# Side-chain swaps in a nanobody against a PadR domain

A surface that mixes hydrophobic and charged side chains poses a chemical problem: a binder must cover the nonpolar patches without burying charges that have no partner. Here that surface belongs to the PadR N-terminal domain-containing transcription regulator of Erythrobacter sp. YT30, and the binder is a nanobody. Every structure and binding outcome below is computed, not measured.

Target sequence: MRKGVVELCVLALLDDGPAYGYQIAQRLALHPSLSMKESTLYLLLARLQKEGLVAVEMRASERGPKRRYFSLNADGRARLKGMASFWGEMREDVGAVIGGETS

Starting nanobody: EVQLVESGGGLVQPGGSLRLSCAASGFTFSSYTIAWFRQAPGKEREFVAESLEEDVTLYGASVVGRFTMSRDDSKNTVYLQMNSLRAEDTAVYYCAAGEFPPSEDDFEYWGQGTLVTVSS

The two are predicted to dock like this:
Amino acid sequence: MRKGVVELCVLALLDDGPAYGYQIAQRLALHPSLSMKESTLYLLLARLQKEGLVAVEMRASERGPKRRYFSLNADGRARLKGMASFWGEMREDVGAVIGGETS
Amino acid sequence: EVQLVESGGGLVQPGGSLRLSCAASGFTFSSYTIAWFRQAPGKEREFVAESLEEDVTLYGASVVGRFTMSRDDSKNTVYLQMNSLRAEDTAVYYCAAGEFPPSEDDFEYWGQGTLVTVSS
């Protein structure tokens, strides 16, 4: 369950703009159930690149050194839209099953 | 005492392939992040590929799908297989190593570079 949800959240964070791994990890950590080690986050990001959803470049921001920045490409934004829509459906369906409701 | 030595560069036609090697001495390879960078004349150094710990590989956008990085810890060597080469791949290719470096500036060791020329 957590893998797909964290992927959705990482894509959503990258939709705000390019970010490097530490920034992404810190933003996830604001939500304890989504928190993950930076090393685990890099495994996810590498998979997203292999799937053609994110791009990687070394670049500087502000006065900092060049870091690995991750960004969504068009396919990544399409994946985000689809996953967010599916999440809305799944949340309702899971709620119905757990609550014992039939609507 | 610590050295990284690149090899395998040369002249190749567009569409061709080359395999670069980077051999390390003076340190244990298995806990290091190893990366390939390249620099064309008059341009900034560009990230090409890296092998993070735990068999995680990242590629620069300009080479993803064409280049494959691998490592042989028994030989203390990493490889960069370059396929479908283009003129814009012409550059000096550098191998670099660091213990989980957060940025390009934090790579501790750099090789001297090997020249790759893609020309018809």
């Amino acid at each position: 369950m957590r893998k797909g949800v964290v992927e959705l959240c990482v894509l959503a964070l990258l939709d705000d703009g390019p970010a490097y791994g530490y920034q992404i990890a810190q933003r996830l950590a604001l939500h304890p159930s989504l928190s993950m080690k930076e090393s685990t986050l890099y495994l996810l990001l590498a998979r997203l690149q292999k799937e053609g959803l994110v791009a990687v470049e070394m670049r500087a921001s502000e006065r900092g050194p060049k870091r690995r920045y991750f960004s969504l490409n068009a396919d990544g934004r399409a994946r985000l839209k689809g996953m967010a829509s599916f999440w809305g459906e799944m949340r309702e369906d899971v709620g119905a099953v757990i609550g014992g409701e039939t609507s | 005492e610590v050295q990284l030595v690149e090899s395998g560069g040369g002249l190749v036609q567009p569409g061709g392939s080359l395999r670069l090697s980077c051999a390390a001495s003076g340190f244990t390879f298995s806990s290091y992040t190893i990366a390939w960078f390249r620099q064309a004349p008059g341009k900034e150094r560009e990230f090409v590929a890296e092998s993070l710990e735990e068999d995680v590989t990242l590629y620069g956008a300009s080479v993803v799908g064409r280049f494959t990085m691998s490592r042989d810890d028994s030989k203390n060597t990493v490889y960069l297989q370059m396929n479908s080469l283009r003129a814009e791949d012409t550059a000096v290719y550098y191998c670099a190593a660091g213990e989980f470096p957060p940025s390009e500036d934090d790579f501790e060791y750099w090789g001297q570079g090997t020249l790759v020329t893609v020309s018809s």

Numbering is sequential along each chain and follows no antibody scheme. All swaps are in the binder, and each mutant is built on and compared with the working design, the best so far.

## CDR2 and the CDR3 prolines

The first mutant combines p.Asp55Val and p.Pro102Asp. Asp55 has no steady partner, and Pro102 grazes target Arg67 and Arg68. The pair is predicted to make a worse binder. No reliable pose emerges, so contacts cannot explain the loss.

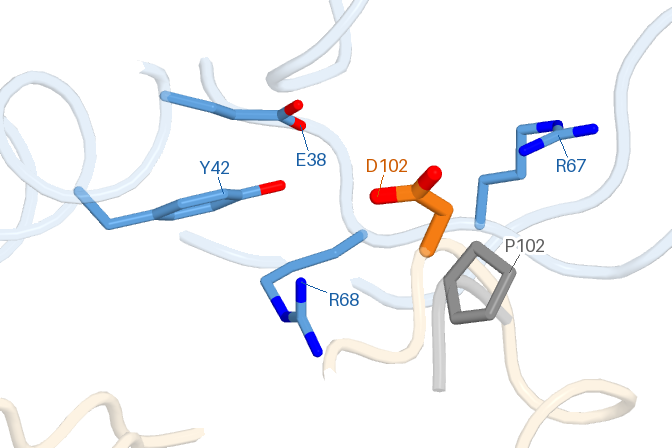
Swap p.Pro102Asp near target Glu38, Tyr42, Arg67 and Arg68, with the old side chain gray, the new one orange and target residues blue. Each close-up shows one of several predicted models, with close polar atoms joined by dashes; some don't hold up in repeat predictions, and the text doesn't count them.

Swaps p.Glu50Tyr and p.Pro101Asp replace two partners of target Arg68: Glu50 forms a salt bridge, and Pro101 a backbone hydrogen bond. The computed effect on binding is strongly destabilizing. The pose is again uncertain; losing the charge pair or the proline's rigidity could be responsible.

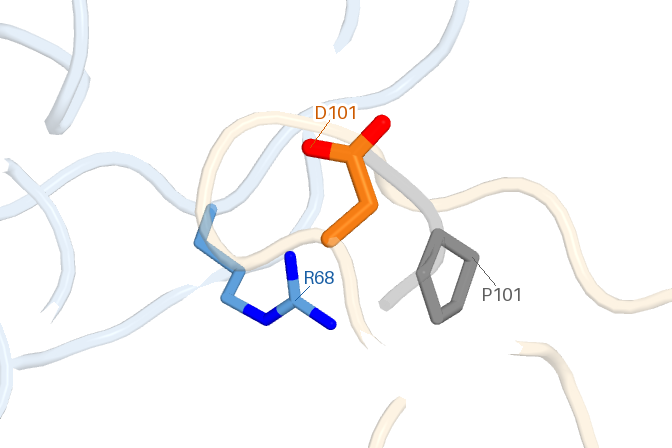
Swap p.Pro101Asp with target Arg68, overlaid on the earlier pose.

With p.Val56Asp and p.Ser103Phe, the residues replaced rest on target Leu43 and Pro65, respectively. The binder's hold is expected to loosen. Asp56 still meets Leu43, while Phe103 only brushes target Glu38. A carboxylate probably suits a leucine neighbor poorly, though either swap may contribute.

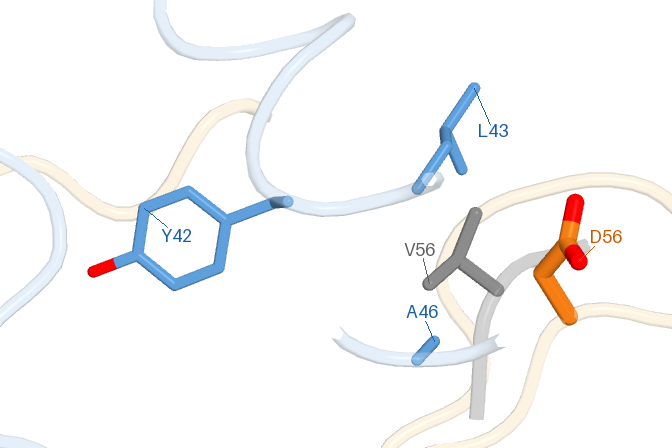
Swap p.Val56Asp with target Tyr42, Leu43 and Ala46.

Swap p.Tyr59Ile alters a residue whose backbone hydrogen-bonds to target Gln49. In prediction, this mutant outperforms the working design, and it takes over. The bond persists, and binder Leu58 gains contact with target Val56, suggesting a small adjustment of the strand.

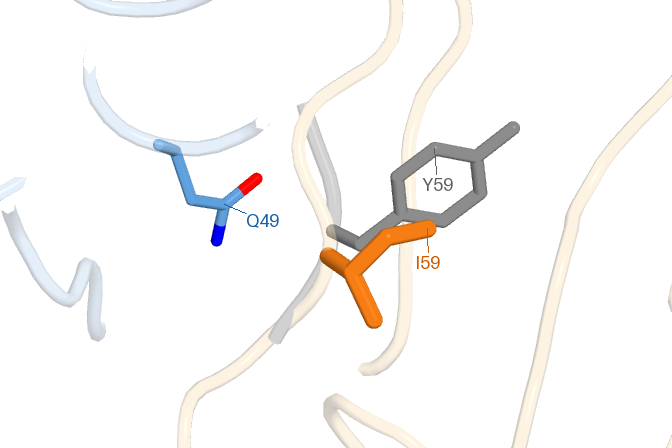
Swap p.Tyr59Ile with target Gln49.

## CDR3 position 104 and the Tyr42 helix

Swap p.Glu104Trp replaces a residue that lies against target Lys66 and shares a main-chain hydrogen bond with it. The prediction is a loss of affinity. Trp104 rests on target Arg67, and binder residues 100–102 gain helix contacts, but backbone bonds to target Lys66 and Arg68 disappear. The new packing apparently fails to repay them.

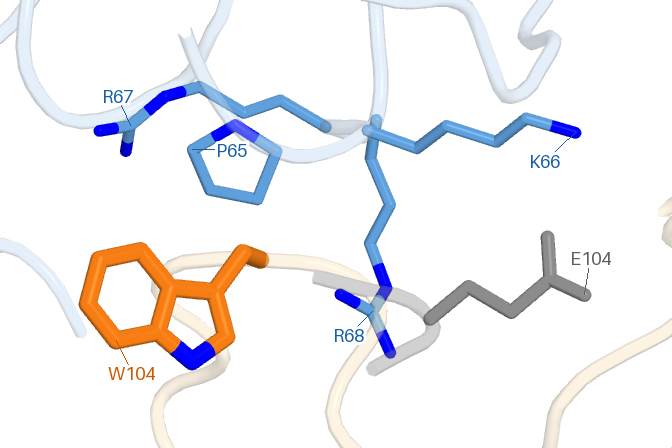
Swap p.Glu104Trp with target Pro65, Lys66, Arg67 and Arg68, the old binder overlaid on the new pose.

Swap p.Leu58Ile reshapes a side chain that contacts target Ala46, Val56 and Phe70. It makes for a much worse predicted binder, with no dependable pose. Branching nearer the backbone may fit badly in this particular arrangement.

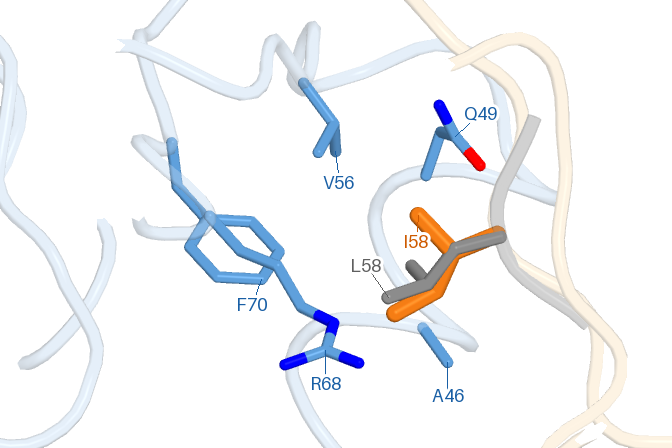
Swap p.Leu58Ile with target Ala46, Gln49, Val56, Arg68 and Phe70.

The next mutant pairs p.Leu52Phe with p.Glu104Trp. Leu52 skims target Tyr42 and Ala46, and Glu104 holds target Lys66. The modelled effect is stabilizing, and both swaps are kept. The pose shifts: Trp104 now sits among target Gly21, Tyr22, Glu38, Leu41, Tyr42 and Leu45, hydrogen-bonding to Glu38 and, through backbone, to Arg68. An indole suits this pocket, offering a broad nonpolar face and an NH donor. Phe52 hardly touches Tyr42, but since tryptophan alone fared worse, it seems to enable the new seating indirectly.

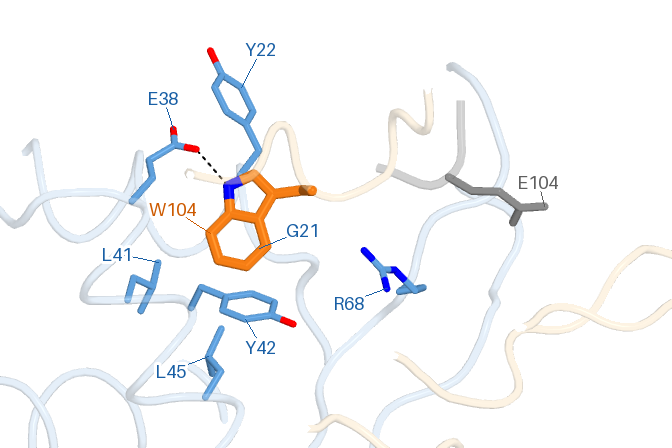
Swap p.Glu104Trp with target Gly21, Tyr22, Glu38, Leu41, Tyr42, Leu45 and Arg68, the old binder overlaid on the new pose.

Swaps p.Thr33Ile and p.Leu58Ile come next. Thr33, in CDR1, grazes target Tyr42, while Leu58 now contacts target Tyr42, Ala46, Gln49 and Phe70. The hold is predicted to tighten, and both enter the working design. Ile33 presses on Tyr42, and Ile58 trades Gln49 for target Val56. More nonpolar packing is a plausible reason, and the shifted pose may be why Ile58 is now tolerated, but neither swap is isolated.

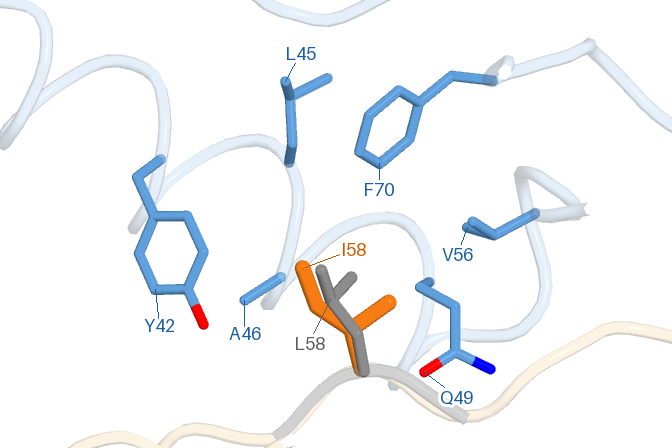
Swap p.Leu58Ile with target Tyr42, Leu45, Ala46, Gln49, Val56 and Phe70.

Swap p.Trp104Asn removes the indole from the pocket between target Tyr22 and Tyr42. This mutant underperforms the working design in prediction. Asn104 keeps the backbone bond to target Arg68 but lies on target Pro65, and several framework contacts vanish. A small amide presumably cannot fill the pocket.

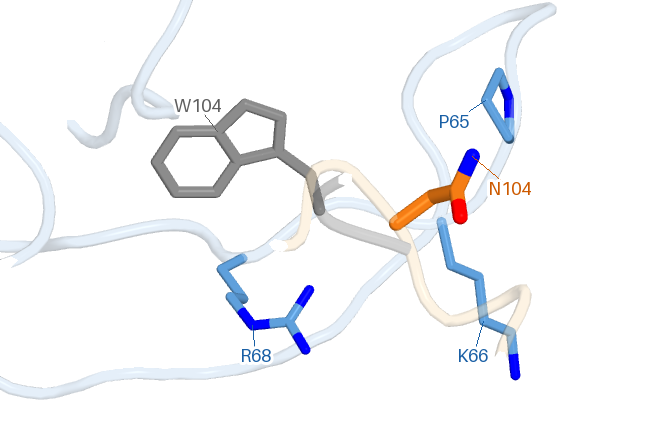
Swap p.Trp104Asn with target Pro65, Lys66 and Arg68, the old binder overlaid on the new pose.

## The rim around Ser39, Gln49 and Lys50 of the target

Swap p.Phe100Ile changes a ring that lies on target Ser39 and Tyr42. Computed affinity falls. Ile100 keeps both contacts, but binder Pro101 loses Ser39, so the flat ring may position the loop better.

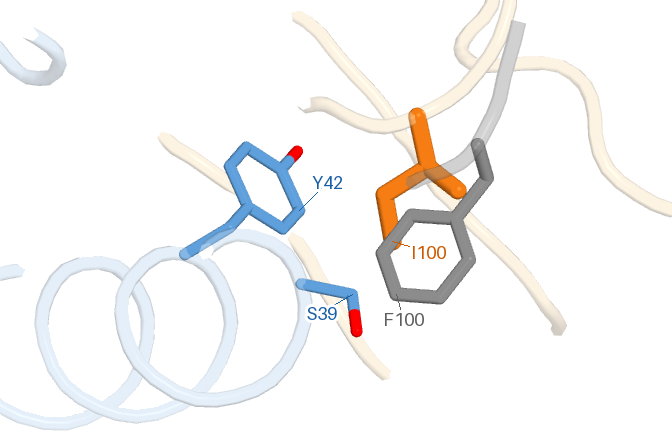
Swap p.Phe100Ile with target Ser39 and Tyr42.

Swaps p.Asp55His and p.Pro101Lys replace, respectively, a residue with a backbone bond to target Lys50 and one resting on target Ser39. The result is a far worse predicted binder. Neither newcomer finds a steady partner, and binder Trp104 loses target Tyr22 and its bond to Glu38. A more flexible CDR3 may unsettle the indole, although His55 could share the blame.

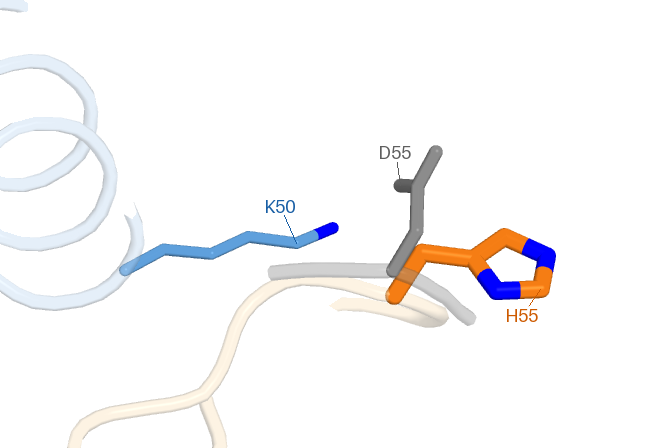
Swap p.Asp55His with target Lys50.

In the mutant with p.Thr57Ser and p.Ile59Tyr, the outgoing Thr57 brushes target Ala46 and Gln49, and Ile59 bonds through its backbone to Gln49. The pair is about neutral for predicted binding and is not kept. Both positions retain their contacts while others reshuffle. Isoleucine's earlier advantage may depend on the pose, or be offset by Ser57.

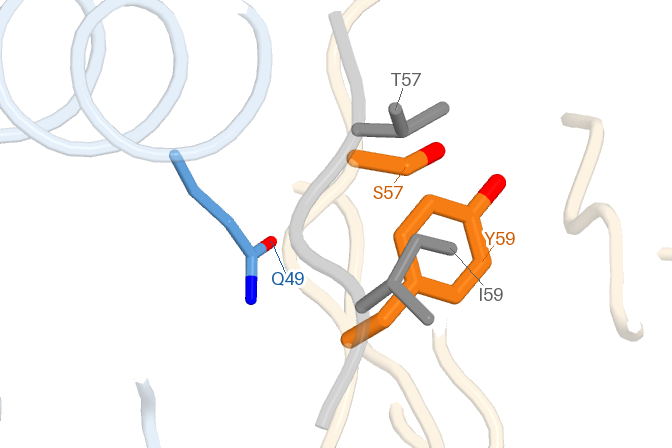
Swaps p.Thr57Ser and p.Ile59Tyr with target Gln49.

## The Tyr22–Tyr42 pocket and its surroundings

Swaps p.Trp104Phe and p.Asp105Thr alter the pocket residue and its neighbor, which touches target Arg67 and forms a salt bridge and a hydrogen bond with target Arg68. The hold is expected to loosen sharply. Phe104 only skims target Lys66 and Arg67, and Thr105 lies on target Pro65. Losing the indole and the charge pair together probably compounds the cost.

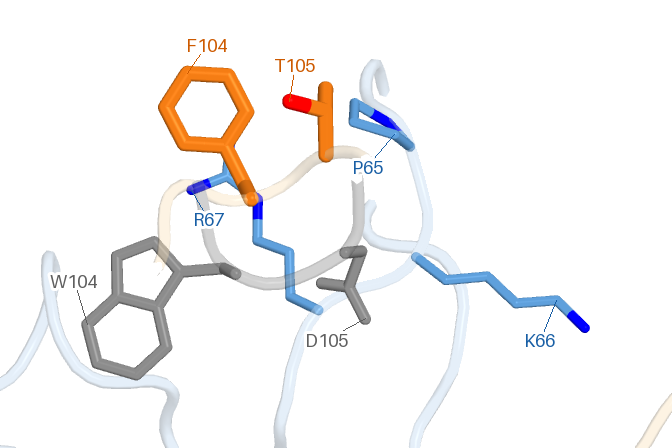
Swaps p.Trp104Phe and p.Asp105Thr with target Pro65, Lys66 and Arg67, the old binder overlaid on the new pose.

Swaps p.Ile58Leu and p.Trp104Glu restore two starting residues, in place of an isoleucine on target Tyr42, Ala46, Val56 and Phe70 and the tryptophan in the pocket. The modelled mutant trails the working design. Leu58 keeps those contacts and adds target Gln49, while Glu104 leaves the pocket for a salt bridge with target Arg67. That bridge seems a poor substitute for a buried ring.

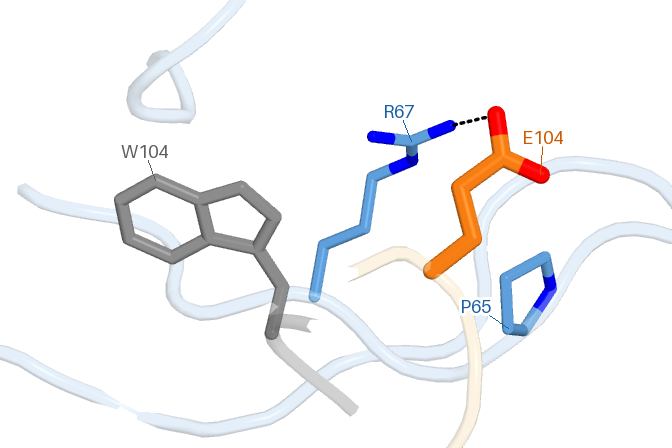
Swap p.Trp104Glu with target Pro65 and Arg67, the old binder overlaid on the new pose.

Swaps p.Ile33Leu and p.Trp104Tyr change two residues that both contact target Tyr42. A large loss of affinity is predicted. Leu33 merely grazes target Tyr42 and Arg68, and Tyr104 settles outside the pocket, on target Pro65 and Arg67. Aromatic character alone appears insufficient, though Leu33 may contribute.

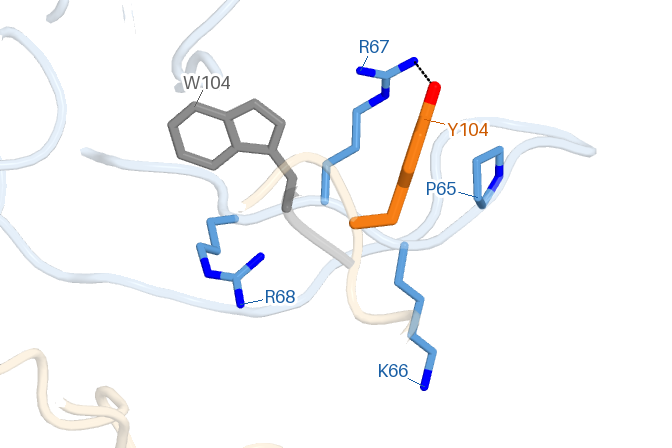
Swap p.Trp104Tyr with target Pro65, Lys66, Arg67 and Arg68, the old binder overlaid on the new pose.

With p.Ile33Val and p.Val56Leu, both outgoing residues lie on target Tyr42, and binder Val56 also meets target Leu43. These conservative swaps make for a much worse computed binder. Val33 scarcely reaches Tyr42, and Leu56 keeps only Leu43, suggesting that packing around this tyrosine needs a precise shape.

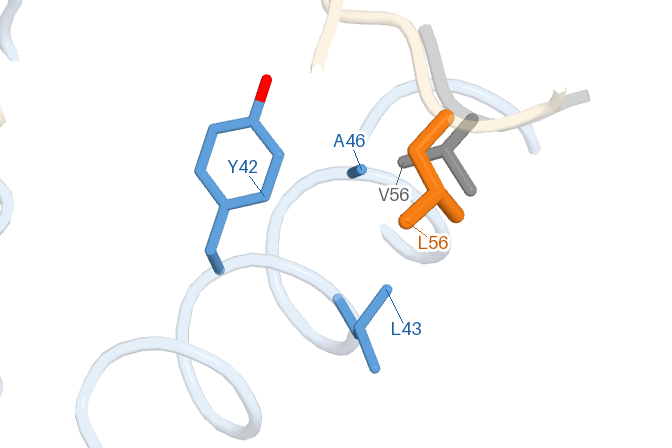
Swap p.Val56Leu with target Tyr42, Leu43 and Ala46.

Swaps p.Phe52Leu and p.Trp104Glu revert a light contact with target Tyr42 and the pocket residue. The predicted effect is strongly destabilizing, and no reliable pose is found. This echoes the lone p.Leu58Ile mutant, hinting that Ile58 relies on the shifted pose even when Ile33 is present.

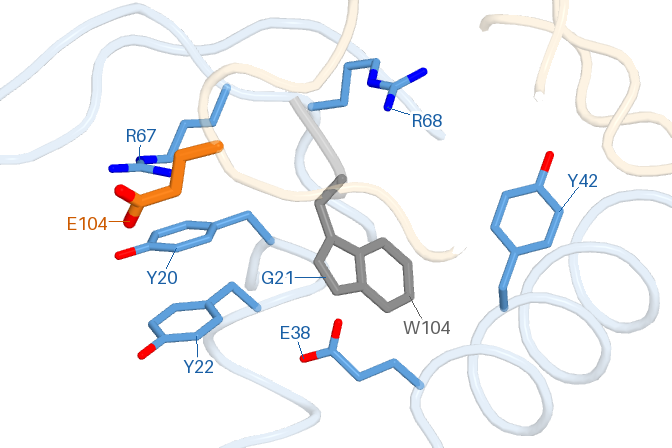
Swap p.Trp104Glu with target Tyr20, Gly21, Tyr22, Glu38, Tyr42, Arg67 and Arg68, overlaid on the earlier pose.

## The whole interface

The best design carries p.Thr33Ile, p.Leu52Phe, p.Leu58Ile, p.Tyr59Ile and p.Glu104Trp. It is predicted to bind far better than the start, with a confidently modelled interface.

Final nanobody: EVQLVESGGGLVQPGGSLRLSCAASGFTFSSYIIAWFRQAPGKEREFVAESFEEDVTIIGASVVGRFTMSRDDSKNTVYLQMNSLRAEDTAVYYCAAGEFPPSWDDFEYWGQGTLVTVSS

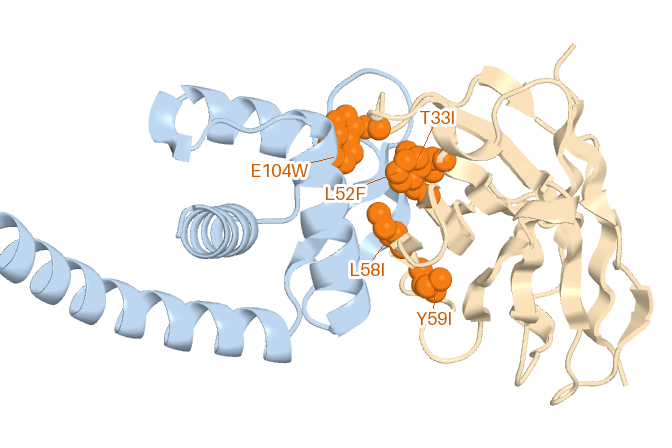
The final complex, with the target pale blue, the binder pale orange and side chains that differ from the start as orange spheres.

The predictions favor tryptophan at binder position 104, accompanied by Phe52, filling the pocket between target Tyr22 and Tyr42 and hydrogen-bonding to Glu38. They favor closely fitted nonpolar side chains around target Tyr42: binder Ile33, Val56, Phe100 and, in this pose, Ile58. Acidic binder residues complete the modelled interface, with Glu50 and Asp105 pairing with target Arg68, and Glu44 with target Lys66. Position 59 binds through its backbone and appears more tolerant.

The predictions disfavor other tested residues at binder position 104 once the pocket is engaged, and isoleucine at 100. From paired swaps, and so less certainly, they also disfavor charged replacements for binder Val56 or the CDR3 prolines, removal of the acids facing target Arg68, and even small changes of shape beside target Tyr42.